Q: How can a binder cover a patch rich in greasy methionines while also satisfying the charged groups around it? That is the problem at this site on a putative zinc ribbon domain-containing protein from Flavobacterium.

The target sequence is: MENKILCQSCGMPLDTEAVKGTEKNGLKNNEYCKYCYENGAFKDSNMNLDEMRNNVKNQMKKLELHENAIQKAVNILPMLKRWKS

The starting nanobody is: EVQLVESGGGVVQPGGSLRLSCAASGFTPYIGRDYWYRQAAGIERELIAAISSSGRTNYVDSVKGRFTISRDNSENTMYLQMNSLRAEDTGLYYCARLGVYIGPFGGEPEERESWGQGTLVTVSS

A: The nanobody approaches it with all three binding loops, chiefly CDR3. All structures and binding effects here are computed, with no experimental measurement behind them. Numbering runs sequentially along each chain and follows no antibody scheme.

Q: Round one is Y101K in CDR3, where the binder's Tyr101 rests on target Met12 and Pro13. Does the variant bind more tightly than the starting design?

A: No, predicted binding is weaker, and the start remains the incumbent, or best design so far. No reliable pose emerges, but a charged lysine is probably a poor substitute for a ring lying on nonpolar side chains.

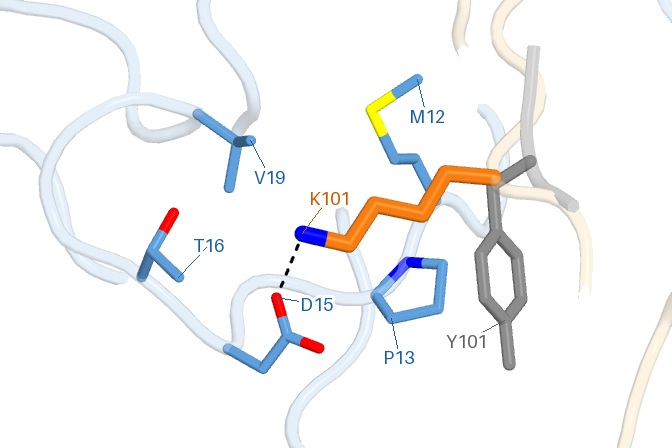
Y101K near target Met12, Pro13 and Asp15, with the old side chain gray, the new one orange and target residues blue. Throughout, dashed lines are the polar contacts of just the one model drawn; the description keeps to bonds found in a majority of the models.

Q: Gly103 in CDR3 only grazes target Met12, Tyr35 and Gln59. Would G103Y tighten or loosen the grip?

A: Loosen it greatly, by prediction, so glycine stays. The variant cannot be placed with confidence; the ring may be too bulky for this part of the loop.

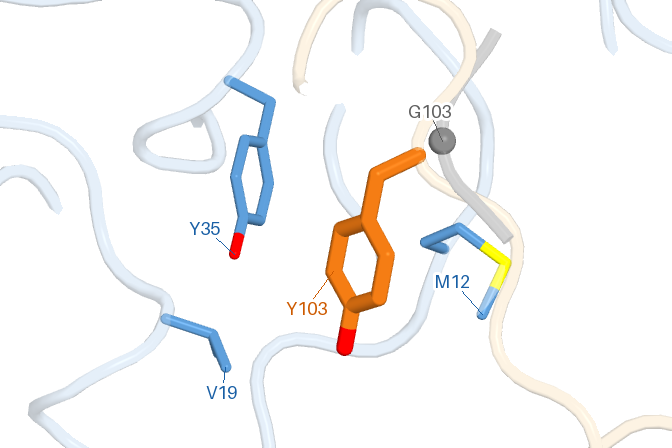
G103Y with target Met12, Val19 and Tyr35.

Q: Pro104 in CDR3 sits against target Cys10, Cys36 and Met52, and its backbone hydrogen-bonds to target Asn55. What does P104T do to affinity?

A: Computed affinity falls sharply, and the change is dropped. The pose is uncertain. Proline plausibly supplies both a fixed bend and a nonpolar surface suited to these sulfur-bearing neighbors, which threonine would struggle to match.

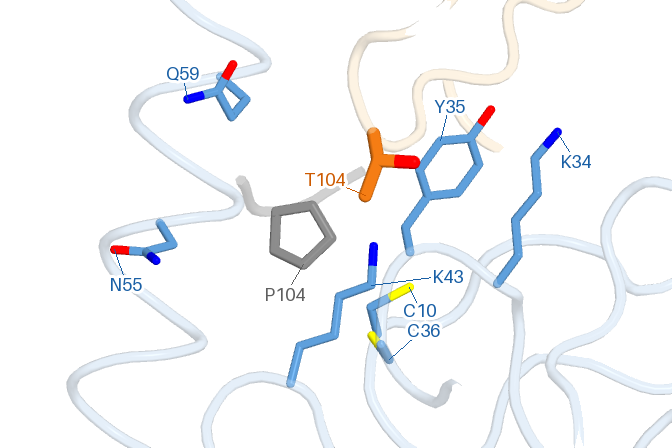
P104T laid onto the earlier design's pose, near target Cys10, Cys36 and Asn55.

Q: The next round pairs P104S with F27Y in CDR1, where Phe27 touches target Leu6. Does this variant show enhanced affinity?

A: No, predicted affinity is much diminished, and neither change is kept. No dependable pose helps apportion the blame, though losing the proline again is a reasonable suspect.

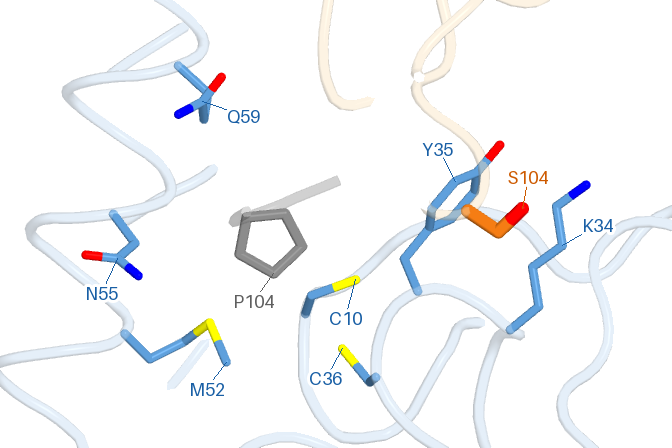
P104S laid onto the earlier design's pose, near target Cys10, Cys36 and Met52.

Q: Ile31 in CDR1 just brushes target Leu65. Does the I31R variant bind more tightly than the incumbent?

A: No, modelled binding is far weaker, so isoleucine stays. The variant has no trustworthy placement, and so faint an original contact does not explain the loss. Isoleucine may help shape its own loop.

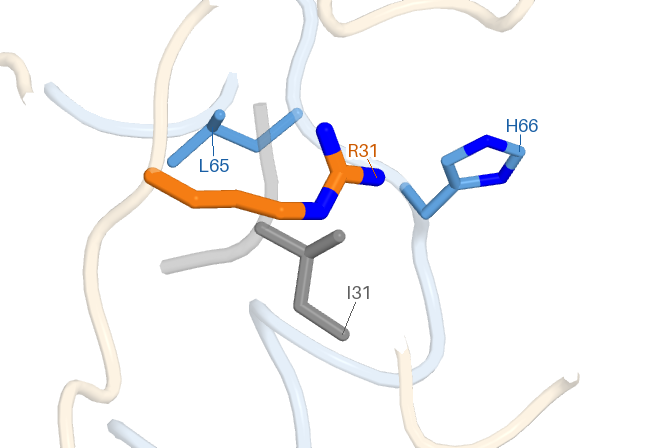
I31R with target Leu65 and His66.

Q: Back at the binder's Gly103, lightly touching target Met12, Tyr35 and Gln59, would G103N tighten or loosen the grip?

A: Tighten it, the prediction says, and this becomes the incumbent. Asn103 lies against target Tyr35, and its neighbors shift. Binder Ile102 trades target Gln59 and Leu63 for Met60, binder Pro104 trades target Cys36 for Tyr35, and binder Phe105 picks up that cysteine. A modest side chain seems to seat the loop better where tyrosine may have crowded it.

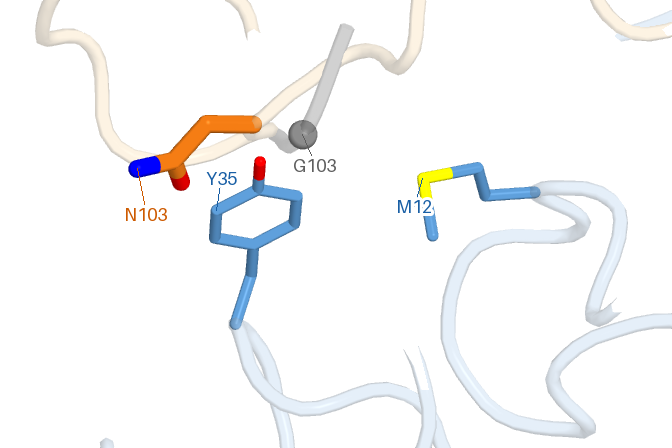
G103N with target Met12 and Tyr35.

Q: Ser53 in CDR2 now touches target Leu65 and hydrogen-bonds to the backbone of target His66. How does S53G affect affinity?

A: Predicted affinity increases greatly, and S53G joins G103N in the incumbent. Binder Gly53 and Ser54 both form backbone-to-backbone hydrogen bonds with target Glu64. Binder Arg33 gains a salt bridge to that glutamate, and binder Tyr30 reaches target Ala69. Removing the side chain probably lets the two backbones come close enough to pair.

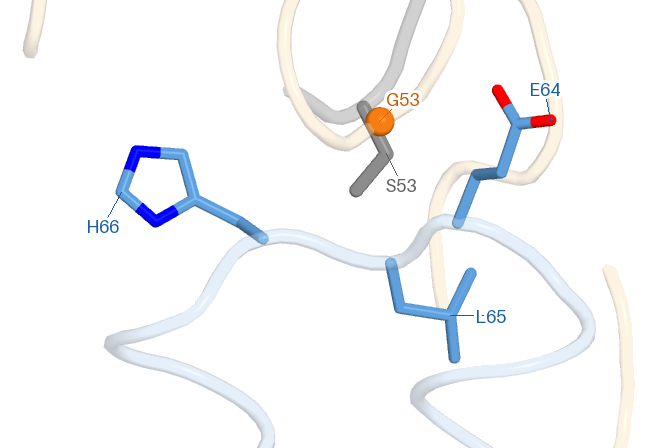
S53G with target Glu64, Leu65 and His66.

Q: In CDR3, Asn103 leans on target Tyr35, and Phe105 on target Tyr35, Cys36 and Met47. Does N103Y with F105N enhance affinity?

A: No, computed affinity is greatly diminished, and both are discarded. Binder Tyr103 contacts target Met12, Val19 and Tyr35, with a backbone hydrogen bond to Gln59, while binder Asn105 meets target Cys36, Met47 and Met52. Binder Arg33 and Gly53 lose their bonds to target Glu64. Either bulk at 103 or a polar amide among methionines could be responsible.

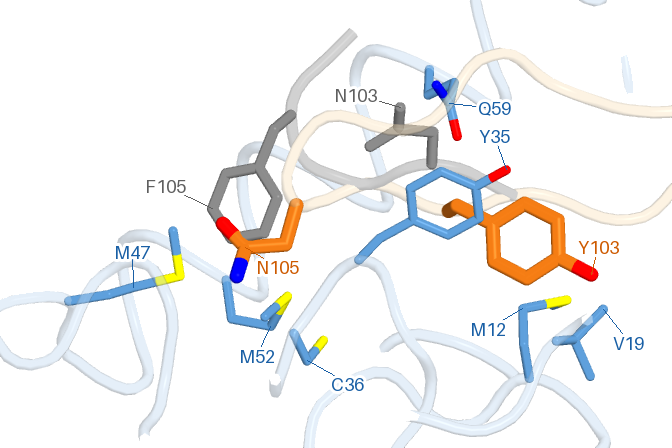
N103Y and F105N with target Met12, Tyr35, Cys36 and Met47.

Q: The binder's Phe27 now lies on target Lys4, Pro13 and Asp15, and its Ile102 on target Met60 and Leu65. Would F27N with I102L tighten or loosen the grip?

A: It is expected to loosen, so the incumbent stands. Asn27 keeps only target Asp15, Leu102 settles on target Val56, Gln59 and Met60, and the binder's Arg33 salt bridge disappears. The missing ring and the altered branching may each contribute.

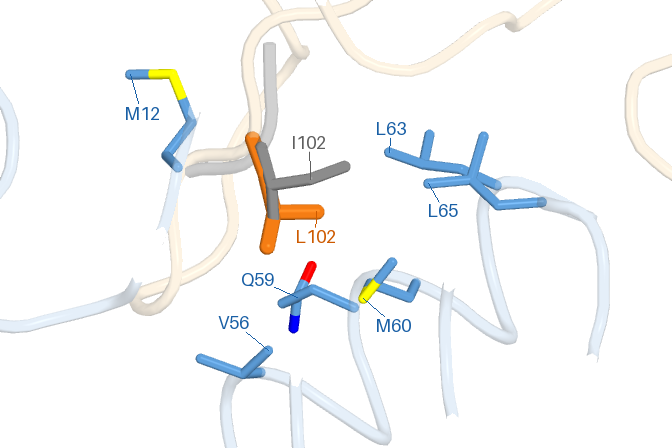
I102L with target Val56, Gln59, Met60 and Leu65.

Q: What is the effect of N103A, which trims the binder asparagine resting on target Tyr35?

A: Modelled affinity decreases steeply, so asparagine stays. Alanine still touches target Tyr35 and adds a backbone hydrogen bond to target Gln59. However, binder Gly53 loses its bond to target Glu64, and binder Ile102 leaves target Leu65. Asparagine may hold CDR3 in a position that lets the other loops engage.

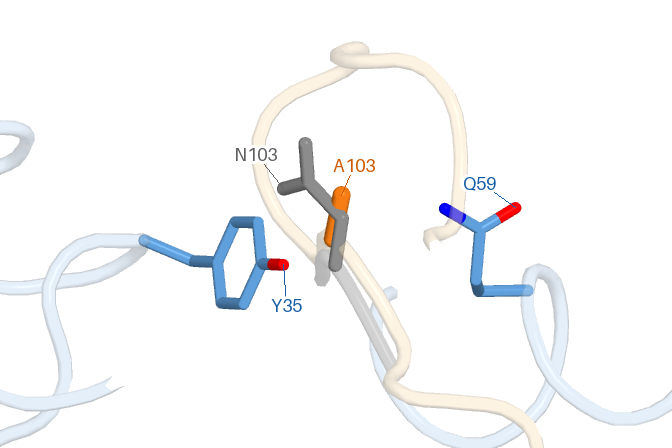
N103A with target Tyr35 and Gln59.

Q: Binder Tyr101 now covers target Met12, Asp15 and Val19 and hydrogen-bonds to the aspartate, while binder Ile102 meets target Met60 and Leu65. Does Y101F with I102V show enhanced affinity?

A: No, it is predicted to be diminished, and neither carries forward. Phe101 touches target Met12 and Pro13 but has no hydroxyl to offer Asp15. Val102 contacts target Gln59 and Met60, giving up Leu65. Either small deletion could account for the decline.

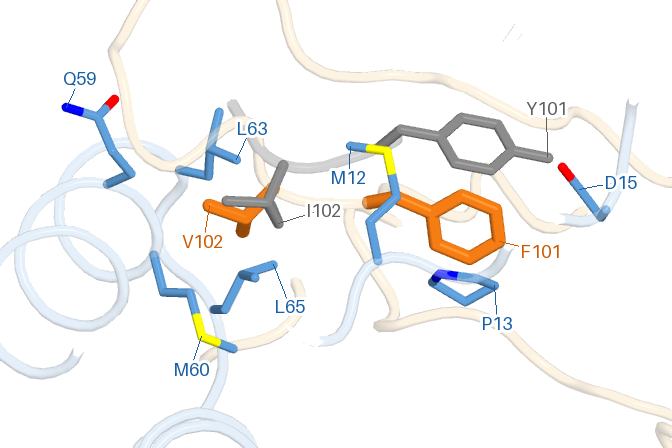
Y101F and I102V with target Met12, Asp15, Met60 and Leu65.

Q: Binder Gly53 pairs with the backbone of target Glu64. Does the G53A variant bind more tightly?

A: No, computed binding is far weaker, and glycine is retained. Alanine touches target Leu65, as serine did, while target Glu64 loses its backbone bonds to binder positions 53 and 54 and its salt bridge to binder Arg33. Even a methyl group appears to obstruct the close approach, or to disfavor the backbone shape it requires.

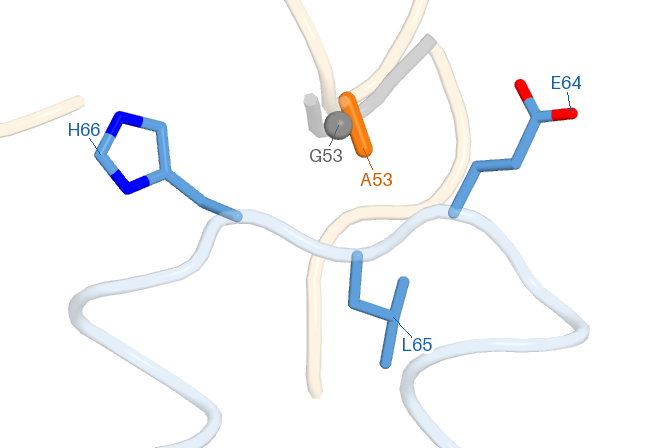
G53A with target Glu64, Leu65 and His66.

Q: Glu108 in CDR3 makes only glancing contact with target Tyr35. Would E108W tighten or loosen the grip?

A: Loosen it markedly, in the prediction, so it is set aside. The tryptophan finds no lasting partner on the target. The contacts leave the size of this loss unexplained.

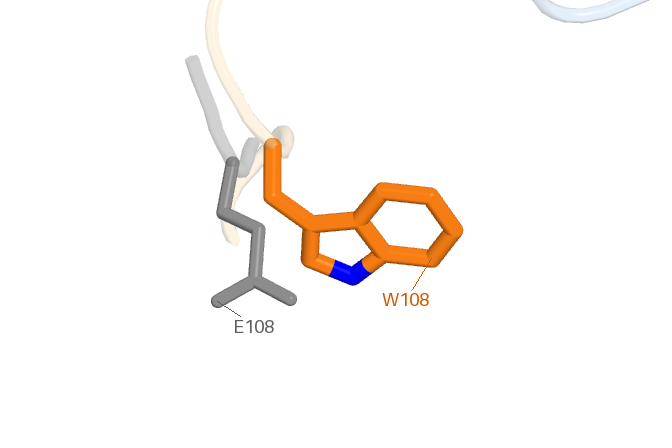
E108W, with no target residue close enough to be drawn.

Q: Binder Pro104 now nestles against target Cys10, Tyr35 and Met52, with its backbone bonded to target Asn55. How does P104M affect affinity?

A: Predicted affinity drops a long way, and proline stays. Methionine keeps target Cys10 and the Asn55 bond, but exchanges Tyr35 and Met52 for Val56. Binder Arg33 and Gly53 also lose their bonds to target Glu64. Since a nonpolar replacement fares badly too, proline's compact shape and rigidity probably matter more than greasiness alone.

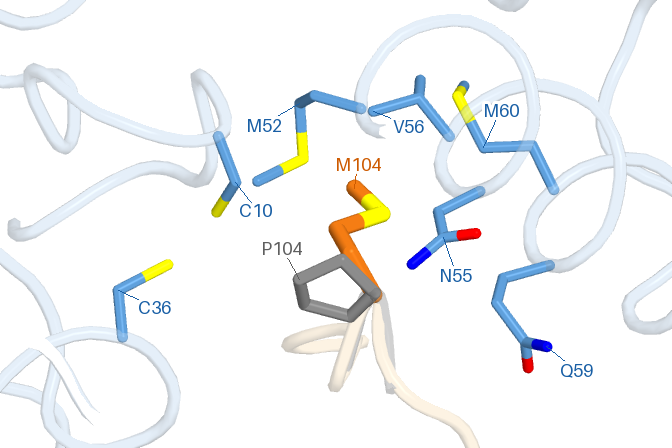
P104M with target Cys10, Met52, Asn55 and Val56.

Q: The next round combines F27Y and S54K. Binder Phe27 touches target Lys4, Pro13 and Asp15, and binder Ser54 pairs with the backbone of target Glu64. Is affinity enhanced?

A: No, modelled affinity is much diminished, and both are dropped. Tyr27 lacks the contact with target Pro13. Lys54 keeps the backbone bond and lies against target Glu64, yet the binder's Arg33 salt bridge is lost. Lysine might compete with that arginine, though its effect cannot be separated from the tyrosine's.

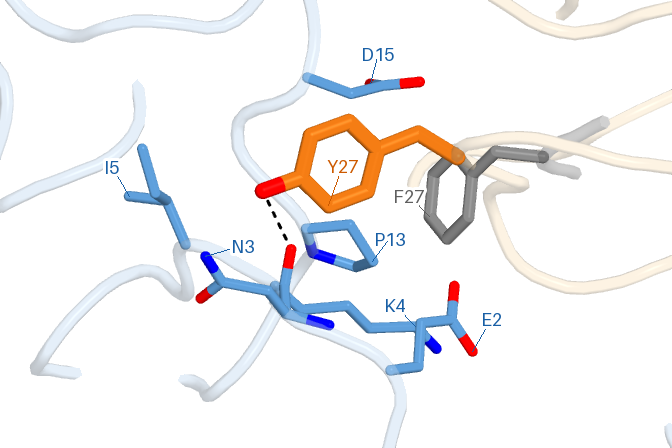
F27Y with target Lys4, Pro13 and Asp15.

Q: In CDR2, Ser52 touches and hydrogen-bonds to target Glu64, and Ser54 pairs with its backbone. Does a variant with S52T and S54A bind more tightly?

A: Yes, it is predicted to bind more tightly, and both changes enter the incumbent. Thr52 rests on target Glu64 without the hydrogen bond, while Ala54 keeps the backbone bond and adds packing against the same residue. A snugger, less polar fit may outweigh the lost bond, but neither change can be credited alone.

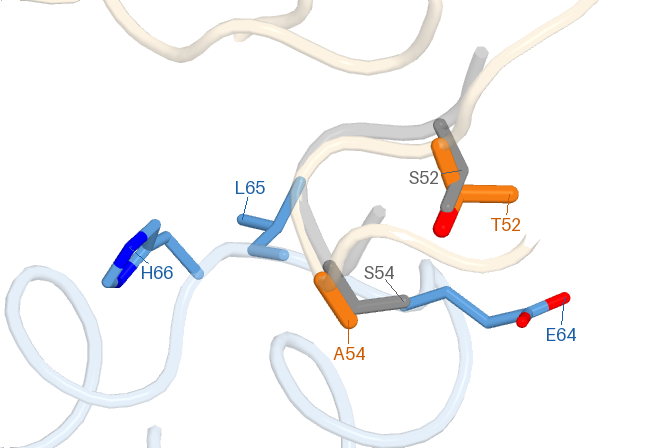
S52T and S54A with target Glu64, Leu65 and His66.

Q: Thr28 in CDR1 has no consistent contact with the target. What does T28G do to affinity?

A: There is no discernible effect on computed affinity, so the incumbent stands. Gly28 skims target Pro13 and Asp15, and binder Phe27 and Tyr30 gain hydrogen bonds to target Glu2 and Gly11, respectively. Meanwhile, Tyr30 leaves target Ala69 and the binder's Arg33 salt bridge goes. The gains and losses may cancel.

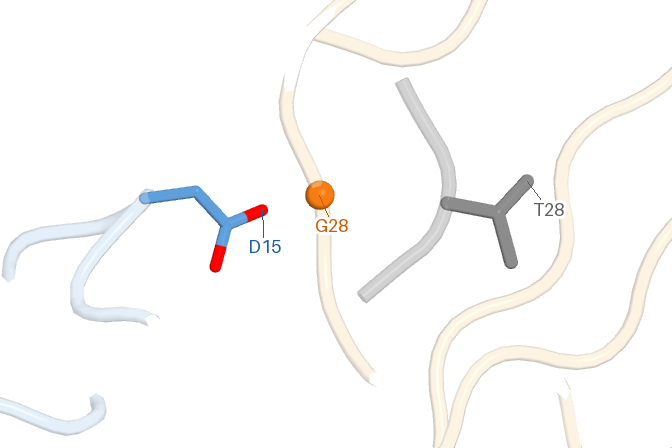
T28G with target Asp15.

Q: Gly106 in CDR3 scarcely reaches target Gln59. Would G106T tighten or loosen the grip?

A: The predicted grip loosens considerably, and glycine stays. Threonine only brushes target Gln59 and Lys62. Binder Pro104 loses its bond to target Asn55, binder Ile102 leaves target Leu65, and the binder's Arg33 salt bridge breaks. A branched residue likely distorts the turn.

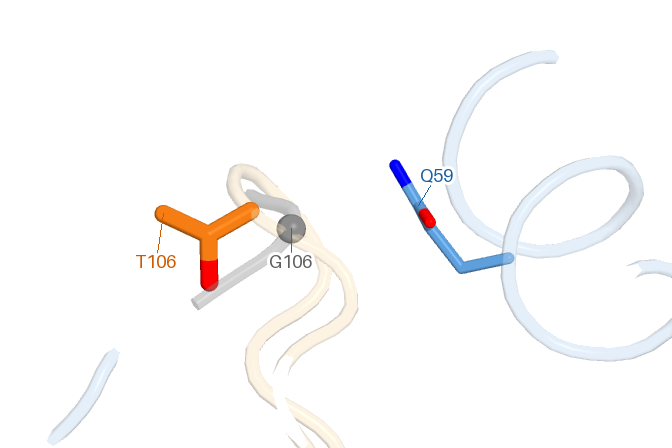
G106T with target Gln59.

Q: Which design comes out best overall?

A: The one carrying S52T, S53G, S54A and G103N. It is predicted to bind far better than the start, with a confidently modelled interface.

Its sequence is: EVQLVESGGGVVQPGGSLRLSCAASGFTPYIGRDYWYRQAAGIERELIAAITGAGRTNYVDSVKGRFTISRDNSENTMYLQMNSLRAEDTGLYYCARLGVYINPFGGEPEERESWGQGTLVTVSS

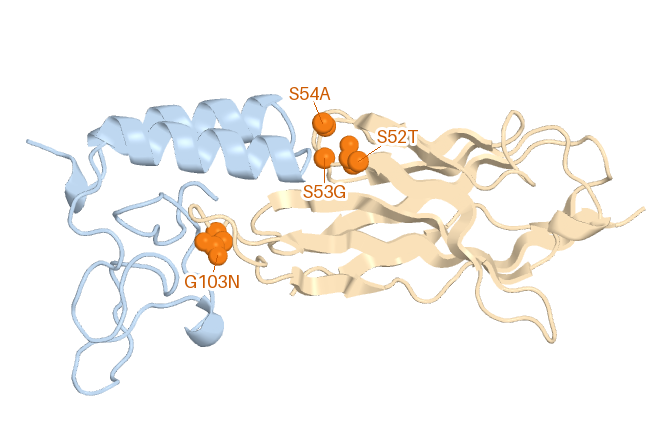
The whole final complex, with the target pale blue, the binder pale orange and side chains that differ from the start as orange spheres.

Q: What does this target want from a binder?

A: The predictions favor a CDR2 that lies close against target Glu64. That means glycine at binder position 53 for backbone pairing, flanked by threonine and alanine, with binder Arg33 and Arg56 supplying salt bridges.

In CDR3, they favor asparagine at 103 against target Tyr35 and a rigid proline at 104 against target Cys10, Tyr35 and Met52. Binder Tyr101 offers a ring to target Met12 and a hydroxyl to target Asp15. With less certainty, because they change only alongside other residues, the predictions support binder Ile102 on target Met60 and Leu65, binder Phe105 on target Cys36 and Met47, and binder Phe27 on target Pro13. Binder Tyr30 also covers nonpolar surface, though no round varies it.

They disfavor a side chain at binder position 53, lysine at 101, alanine or tyrosine at 103, and replacing Pro104. Nor is light contact a sign of freedom, as I31R, G106T and E108W show. Above all, new local contacts seem a poor trade when they cost the backbone pairing with target Glu64.